User: What is the target?

Reply: It is an LTD domain-containing protein from Chryseobacterium, possibly just one domain of it.

User: Here are the sequences.

Target: MSLEITLIENGSTPNTEKIWLQATSNINTKGYAIVDRTFDADGNISNEFRHIYILPSIDLKKDENLIIYIGSGKNEKRKFSDTKKDYYACYWGSEHCILNDKGGDTITLIQYDVITSKKALAIKK

Starting minibinder: DKDTVSIDKDGNITVITLGRRFYYDREKDKGPVDFDPDELKGYRLRRERPLVFKGEAYLVQIYVDKDGNVFVLILRVKENSLREILKHYRR

Predicted complex (target, then binder):
Amino acid sequence: MSLEITLIENGSTPNTEKIWLQATSNINTKGYAIVDRTFDADGNISNEFRHIYILPSIDLKKDENLIIYIGSGKNEKRKFSDTKKDYYACYWGSEHCILNDKGGDTITLIQYDVITSKKALAIKK
Amino acid sequence: DKDTVSIDKDGNITVITLGRRFYYDREKDKGPVDFDPDELKGYRLRRERPLVFKGEAYLVQIYVDKDGNVFVLILRVKENSLREILKHYRR
């Protein structure tokens, strides 16, 4: 893939947990998602709750980083303080930590296309 | 409160959530459709269900916002990612 996970950083709070991505070529991040799979007591993939983050559309140059923070914040372009290189910050928006002690075992970067999207307004009187 | 996500023998998907029914007709809703991820701003993921049909993996996702508006996405996992999803799904 033209985008890959390069580092999983665990933390004690959502905003200290991070997933690092790096572009291996000039790409747009639309059509990529991060999925987190869970397992039942027998070690099989569970049909229970899953974590997914649909990446926003961002134009990345080759070798640029996108850092996904698990917590809440503003999506924006930033600079590393030491190298002054640009990176993009994105926020998953979780109120809780989702990475485990092993971090990367269940985190997968996927490509997708959308078959359909359907909306319904809240049910009112 | 119970959500239903099911797929029939023809690959048609039914989603029932929060008093709403959504239907994906495999012969009519072929995709791909254009989708802007910013449409999910303000929504929280309520439920995600992986489904497999004829060797293709799908992710059915139910999002809800603070006002109770519902947004259902059906994603088809691209072939280069399929081994990873099927590996986790089948294990």

Where does the binder sit?

Reply: Its strand around V70–R76 pairs with the target's D113–A120 through backbone hydrogen bonds. Its helix lies against target T108 and I110, and other segments reach target I52 and I54. All structures and outcomes here come from computed models, not measurements.

User: Judge the P32N variant: does predicted binding drop?

Reply: No, it holds steady. This loop position trades proline's contact with target D113 for a backbone hydrogen bond to target V114, while some helix contacts fade. The swap is not kept.

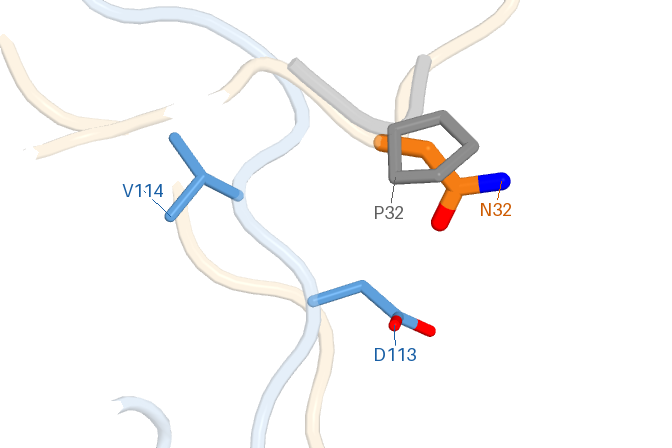
P32N beside target D113 and V114, with the old side chain gray, the new one orange and target residues blue. These views use one predicted model apiece and draw its polar contacts as dashes; the description keeps to bonds found in a majority of the models.

User: Could L18Y/P37S/L73P/V77I give a tighter hold?

Reply: No, the modelled hold stays similar, so none is kept. Small, polar S37 loses most of proline's contact with target I54, L55 and P56, while I77 settles against target I110, perhaps compensating. P73 still meets target S117, and Y18 stays peripheral.

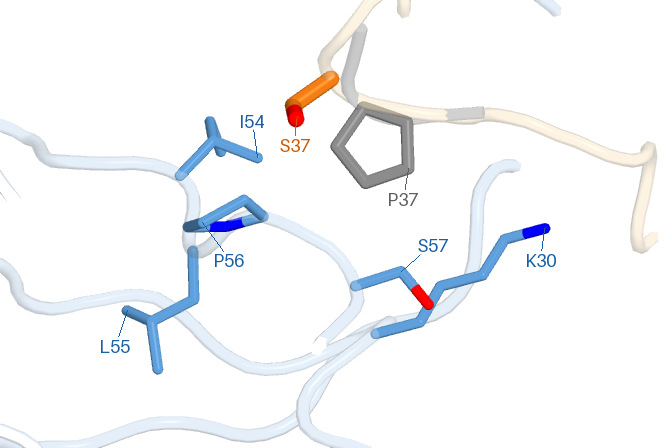
P37S near target I54, L55 and P56.

User: Categorise L18Y/H88A: affinity-enhancing, reducing or neutral?

Reply: Neutral, by prediction, and not kept. Just past the binder's helix, H88 rests against target R37 and I45, whereas alanine only grazes target T108. The histidine's contacts seem dispensable.

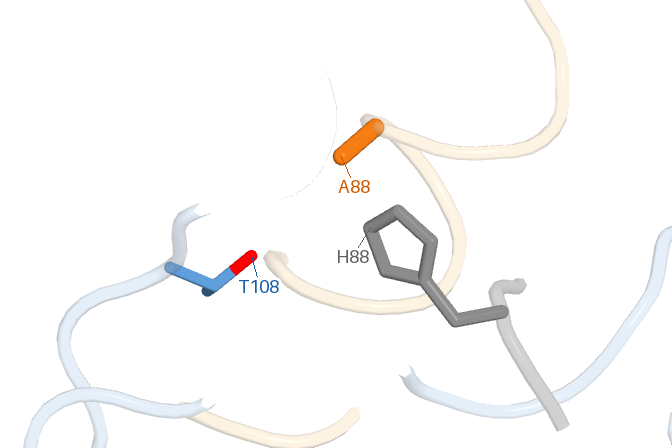
H88A near target T108, with the old binder laid onto the new pose.

User: Rate L18M/H88F as a modification.

Reply: Beneficial, the models suggest, making it the best design so far. F88 lies against target V35, D36 and R37, while M18, like leucine, only brushes target I123. A larger nonpolar ring plausibly covers this patch better, though neither swap is tested alone.

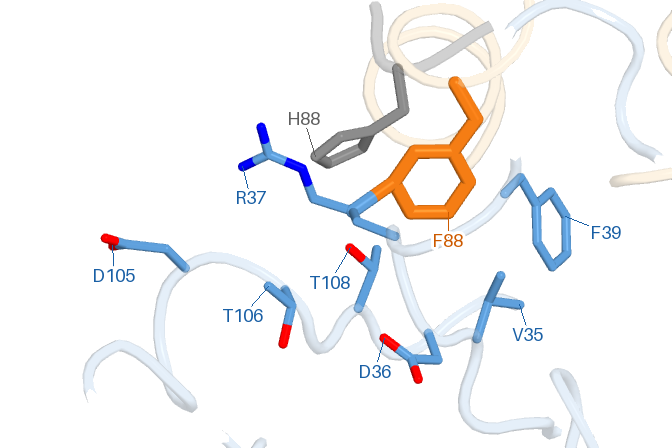
H88F near target V35, D36 and R37.

User: Is R49A/N69D/F71I/I74V predicted to improve on that?

Reply: No, it is a large step backward, with no reliable complex, and is dropped. Binder R49 has no steady contact to lose, but N69, F71 and I74 line the pairing strand, along target I115–A122. Changing them together may unsettle the pairing.

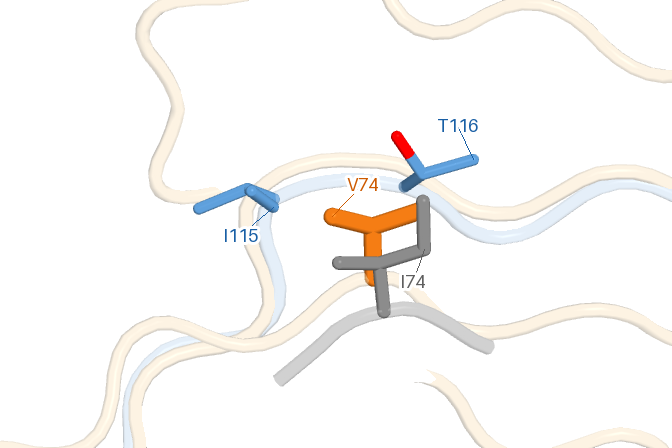
I74V by target I115 and T116, with the variant laid onto the earlier design's pose.

User: Does F35L/Y43A/I74L/S81A hold on as well as the best design so far?

Reply: No, its predicted hold is far weaker, so it is discarded. A81 lacks serine's hydroxyl and loses the hydrogen bond to target Q111's backbone. A43 loses faint contacts, and binder E39's salt bridge to target K119 disappears. L35 adds contact with target I54, and L74 keeps its strand bonds. No single culprit is isolated.

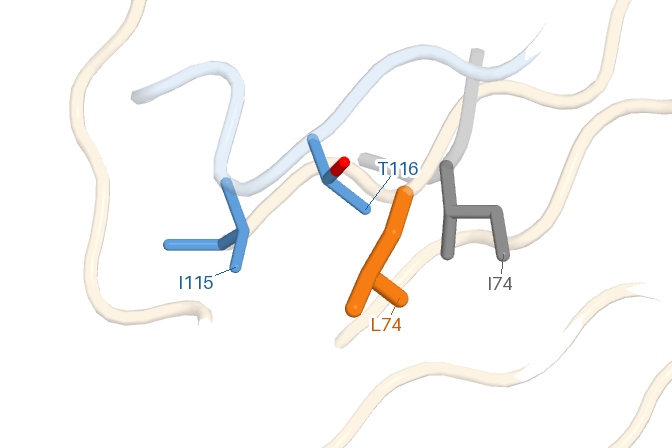
I74L beside target I115 and T116.

User: Judge L45E: does predicted binding drop?

Reply: No, it climbs, giving a new best design so far. Leucine on this binder strand simply leans against target R50. Glutamate keeps that contact and adds a salt bridge, which may explain the gain, although binder F88 also picks up target I45.

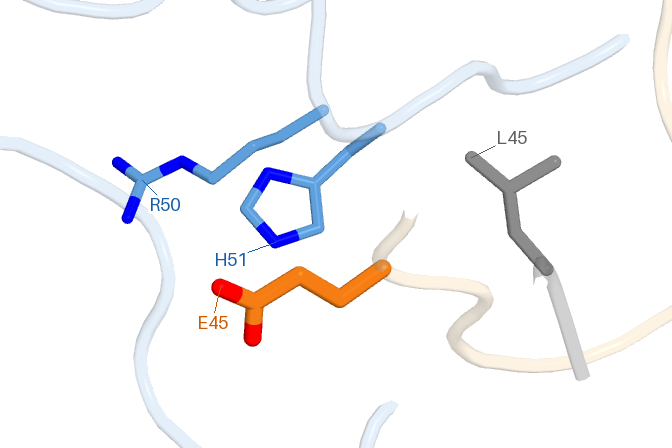
L45E by target R50 and H51, with the old binder laid onto the new pose.

User: Could G31F/D67L/R76T/K87W tighten the hold?

Reply: No, the modelled hold is looser and the pose shifts, so these are dropped. On the pairing strand, T76 keeps its backbone bond to target D113 but cannot replace arginine's salt bridge there, a possible cost. W87 reaches target D105, while F31 and L67 find little or nothing to touch.

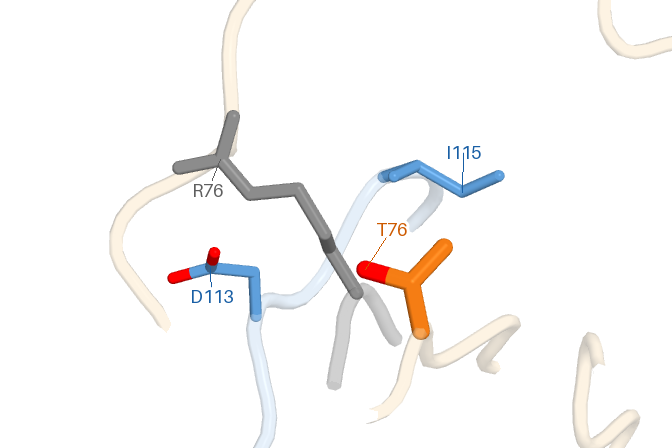
R76T beside target D113 and I115.

User: How would you categorise G31D?

Reply: Affinity-neutral in the models, and not kept. Glycine in this loop only skims target I115, and aspartate finds no steady partner, so little changes.

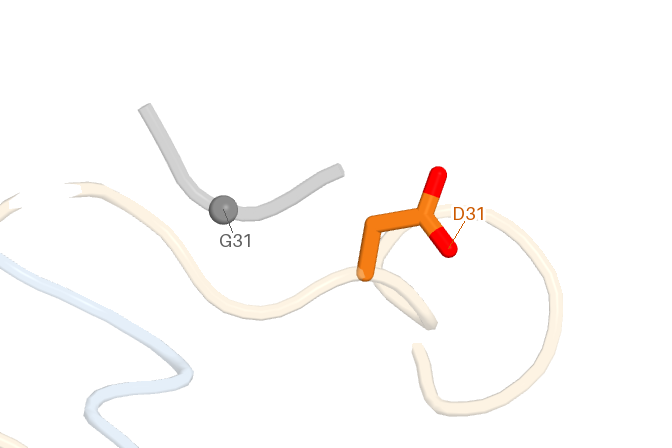
G31D, with the old binder laid onto the new pose and no target residue close enough to draw.

User: Rate P32N/E45L.

Reply: Neutral, the predictions suggest, so E45 stays. Leucine gives up the salt bridge to target R50 but now lies against target H51 and I52, and N32 again bonds to target V114's backbone. The salt bridge appears replaceable in this combination.

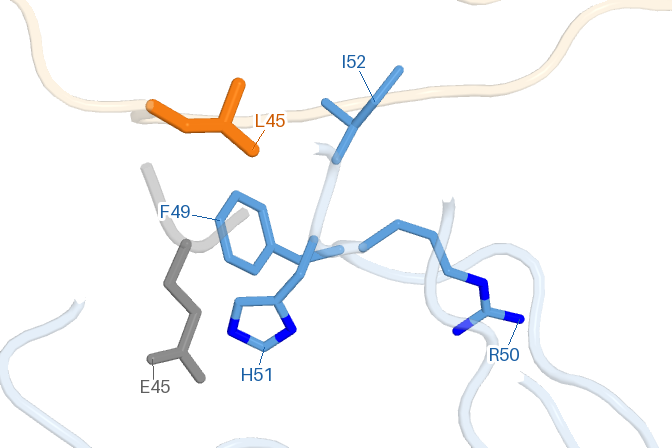
E45L by target F49–I52, with the old binder laid onto the new pose.

User: Is R20M/Y24Q/V33L/I74V a predicted improvement?

Reply: No, it is far worse and is set aside. M20 loses arginine's hydrogen bond to target L121's backbone and its contact with target I123, which may matter. Q24 moves from target I115 to T116, L33 meets target S117, and V74 keeps isoleucine's contacts. Their separate effects are unknown.

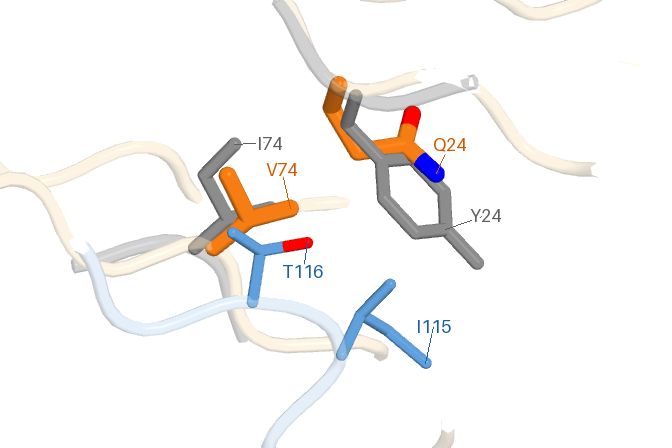
I74V and Y24Q beside target I115 and T116.

User: Does P37V/E45L/E48I/F71L hold on as well as before?

Reply: Yes, and even better by prediction, so it becomes the best design so far. I48 gives up a backbone bond to target F49 but spreads across target F49, R50 and I52. L45 trades its salt bridge for target I52, V37 touches target I54 and P56, and L71 retains target K119. Nonpolar side chains covering a largely greasy patch could explain the gain, but the credit is shared.

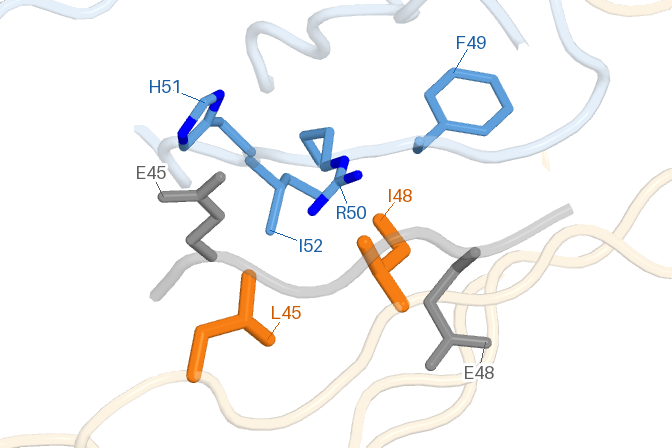
E48I and E45L by target F49–I52, with the old binder laid onto the new pose.

User: Judge Y24R/Y63F: does predicted binding drop?

Reply: No, it holds steady, and neither is kept. Y24 lies against target T116 and K118, while arginine's long chain covers target I115 and T116 instead. F63 loses only glancing contacts with target I52 and I54.

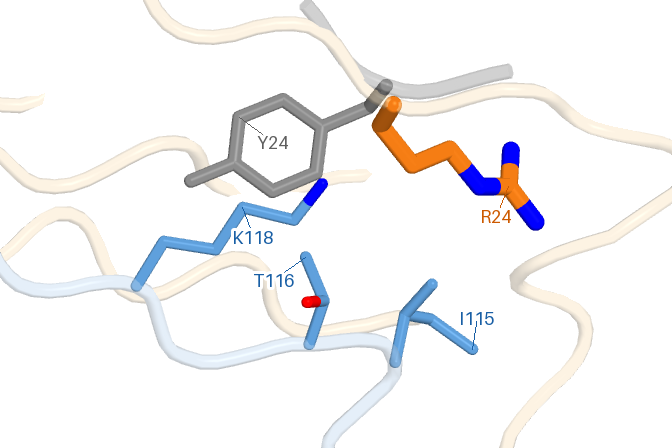
Y24R near target I115, T116 and K118.

User: Could I48L/G68V/V77N/S81M give a tighter hold?

Reply: No, the predicted hold is far looser, with no dependable pose, so all are dropped. M81 replaces a small serine bonded to target Q111's backbone, and N77 puts a polar group near target I110. L48 reshapes the contact with target F49, and V68 restricts a flexible glycine position. Any of these could contribute.

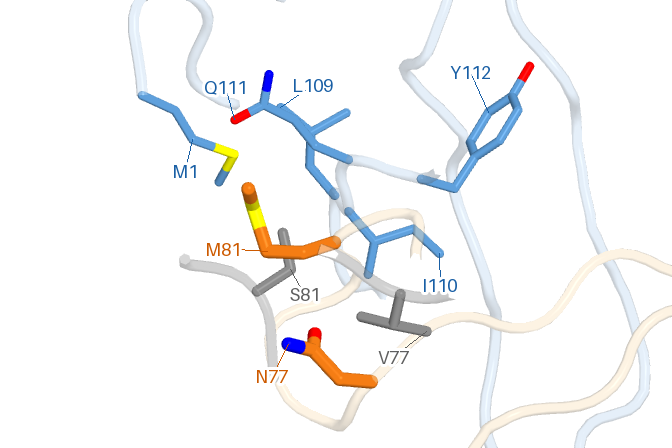
S81M and V77N near target I110, Q111 and Y112, with the variant laid onto the earlier design's pose.

User: Which category fits G31D/E39D/I48V/Q61V?

Reply: Affinity-neutral, as computed, so none carries forward. Shorter D39 loses the salt bridge to target K119, and D31 stays marginal. V48 still touches target F49 and I52, and V61 retains target I52, perhaps preserving enough coverage.

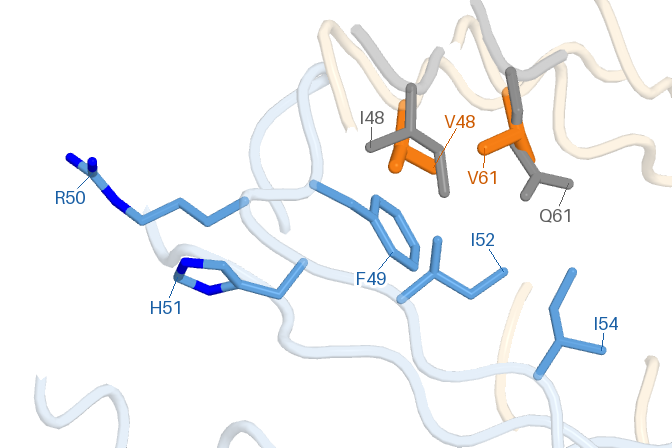
I48V and Q61V near target F49, I52 and I54.

User: Rate Q61I/Y63F.

Reply: Neutral in the models, and not kept. On this binder strand, isoleucine meets target I52 just as glutamine does, and F63 makes no steady contact. Extra hydrophobicity here brings no evident benefit.

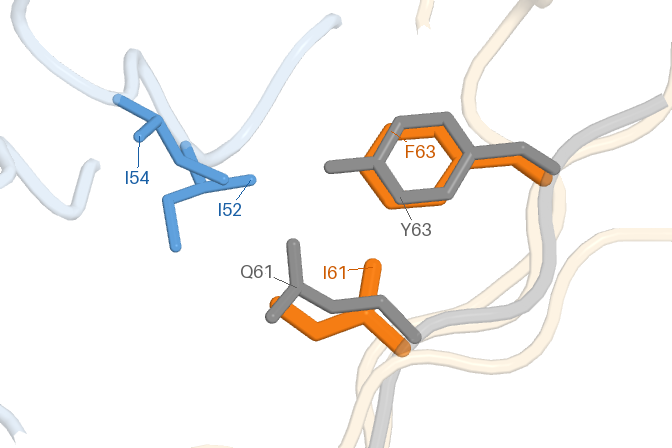
Q61I and Y63F near target I52 and I54.

User: Is N80D/E84D predicted to be an improvement?

Reply: No, it is roughly equal, so neither stays. In the helix, D80 loses the hydrogen bond to target Q111, while D84 trades contact with target T108 for a backbone hydrogen bond with target R37. The changes may offset each other.

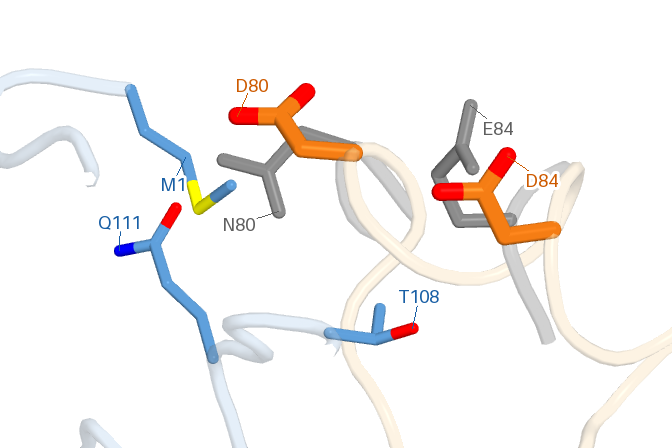
E84D and N80D near target M1, T108 and Q111.

User: Does L82K hold on as well as before?

Reply: No, predicted binding is far weaker, no trustworthy pose emerges, and the swap is dropped. L82 has no steady target contact, so lost contacts cannot explain this. It may brace the helix against the binder's own core, where a charge would fit poorly.

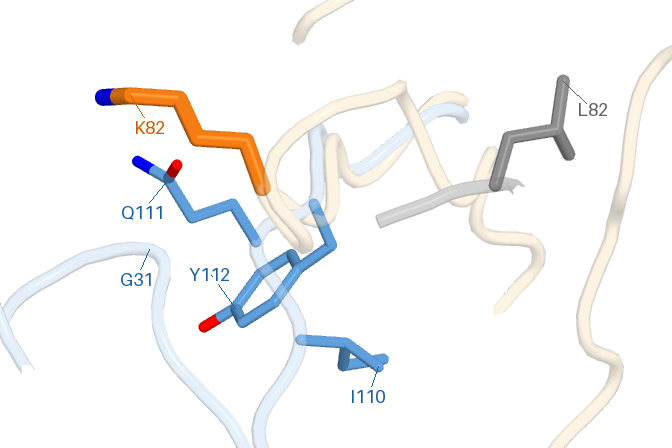
L82K near target I110, Q111 and Y112, with the variant laid onto the earlier design's pose.

User: Which design is best overall?

Reply: The one carrying L18M/P37V/E48I/F71L/H88F, with position 45 back to leucine. It is predicted to bind far better than the start, with a confidently modelled interface.

Final binder: DKDTVSIDKDGNITVITMGRRFYYDREKDKGPVDFDVDELKGYRLRRIRPLVFKGEAYLVQIYVDKDGNVLVLILRVKENSLREILKFYRR

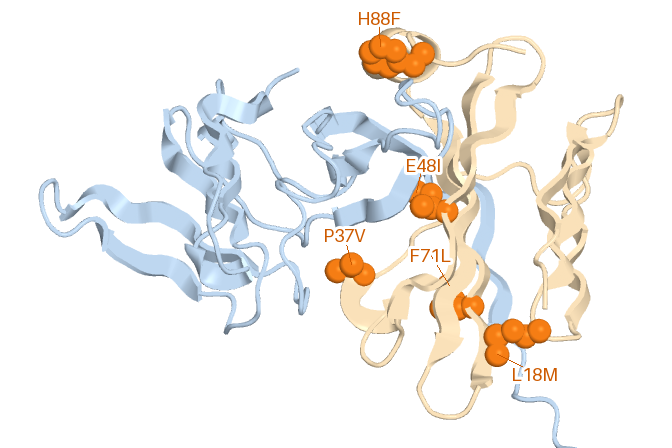
The final complex, with the target pale blue, the binder pale orange and side chains that differ from the start as orange spheres.

User: What does this target want from a binder?

Reply: The predictions favor a strand paired with target D113–A120, carried by binder V70, V72, I74 and R76, with nonpolar coverage on either side. That means aliphatic side chains at binder 37 and 48 against target F49, I52 and I54, and phenylalanine at 88 near target R37. Position 45 accepts glutamate facing target R50 or leucine facing target I52.

They also favor retaining binder R20, I74, R76 and the small hydrogen-bonding S81, although the setbacks there all involve several swaps at once. Binder positions 32, 61 and 63 look tolerant of the swaps tried. The clearest thing to avoid is lysine at binder 82, where leucine seems to matter without steadily touching the target.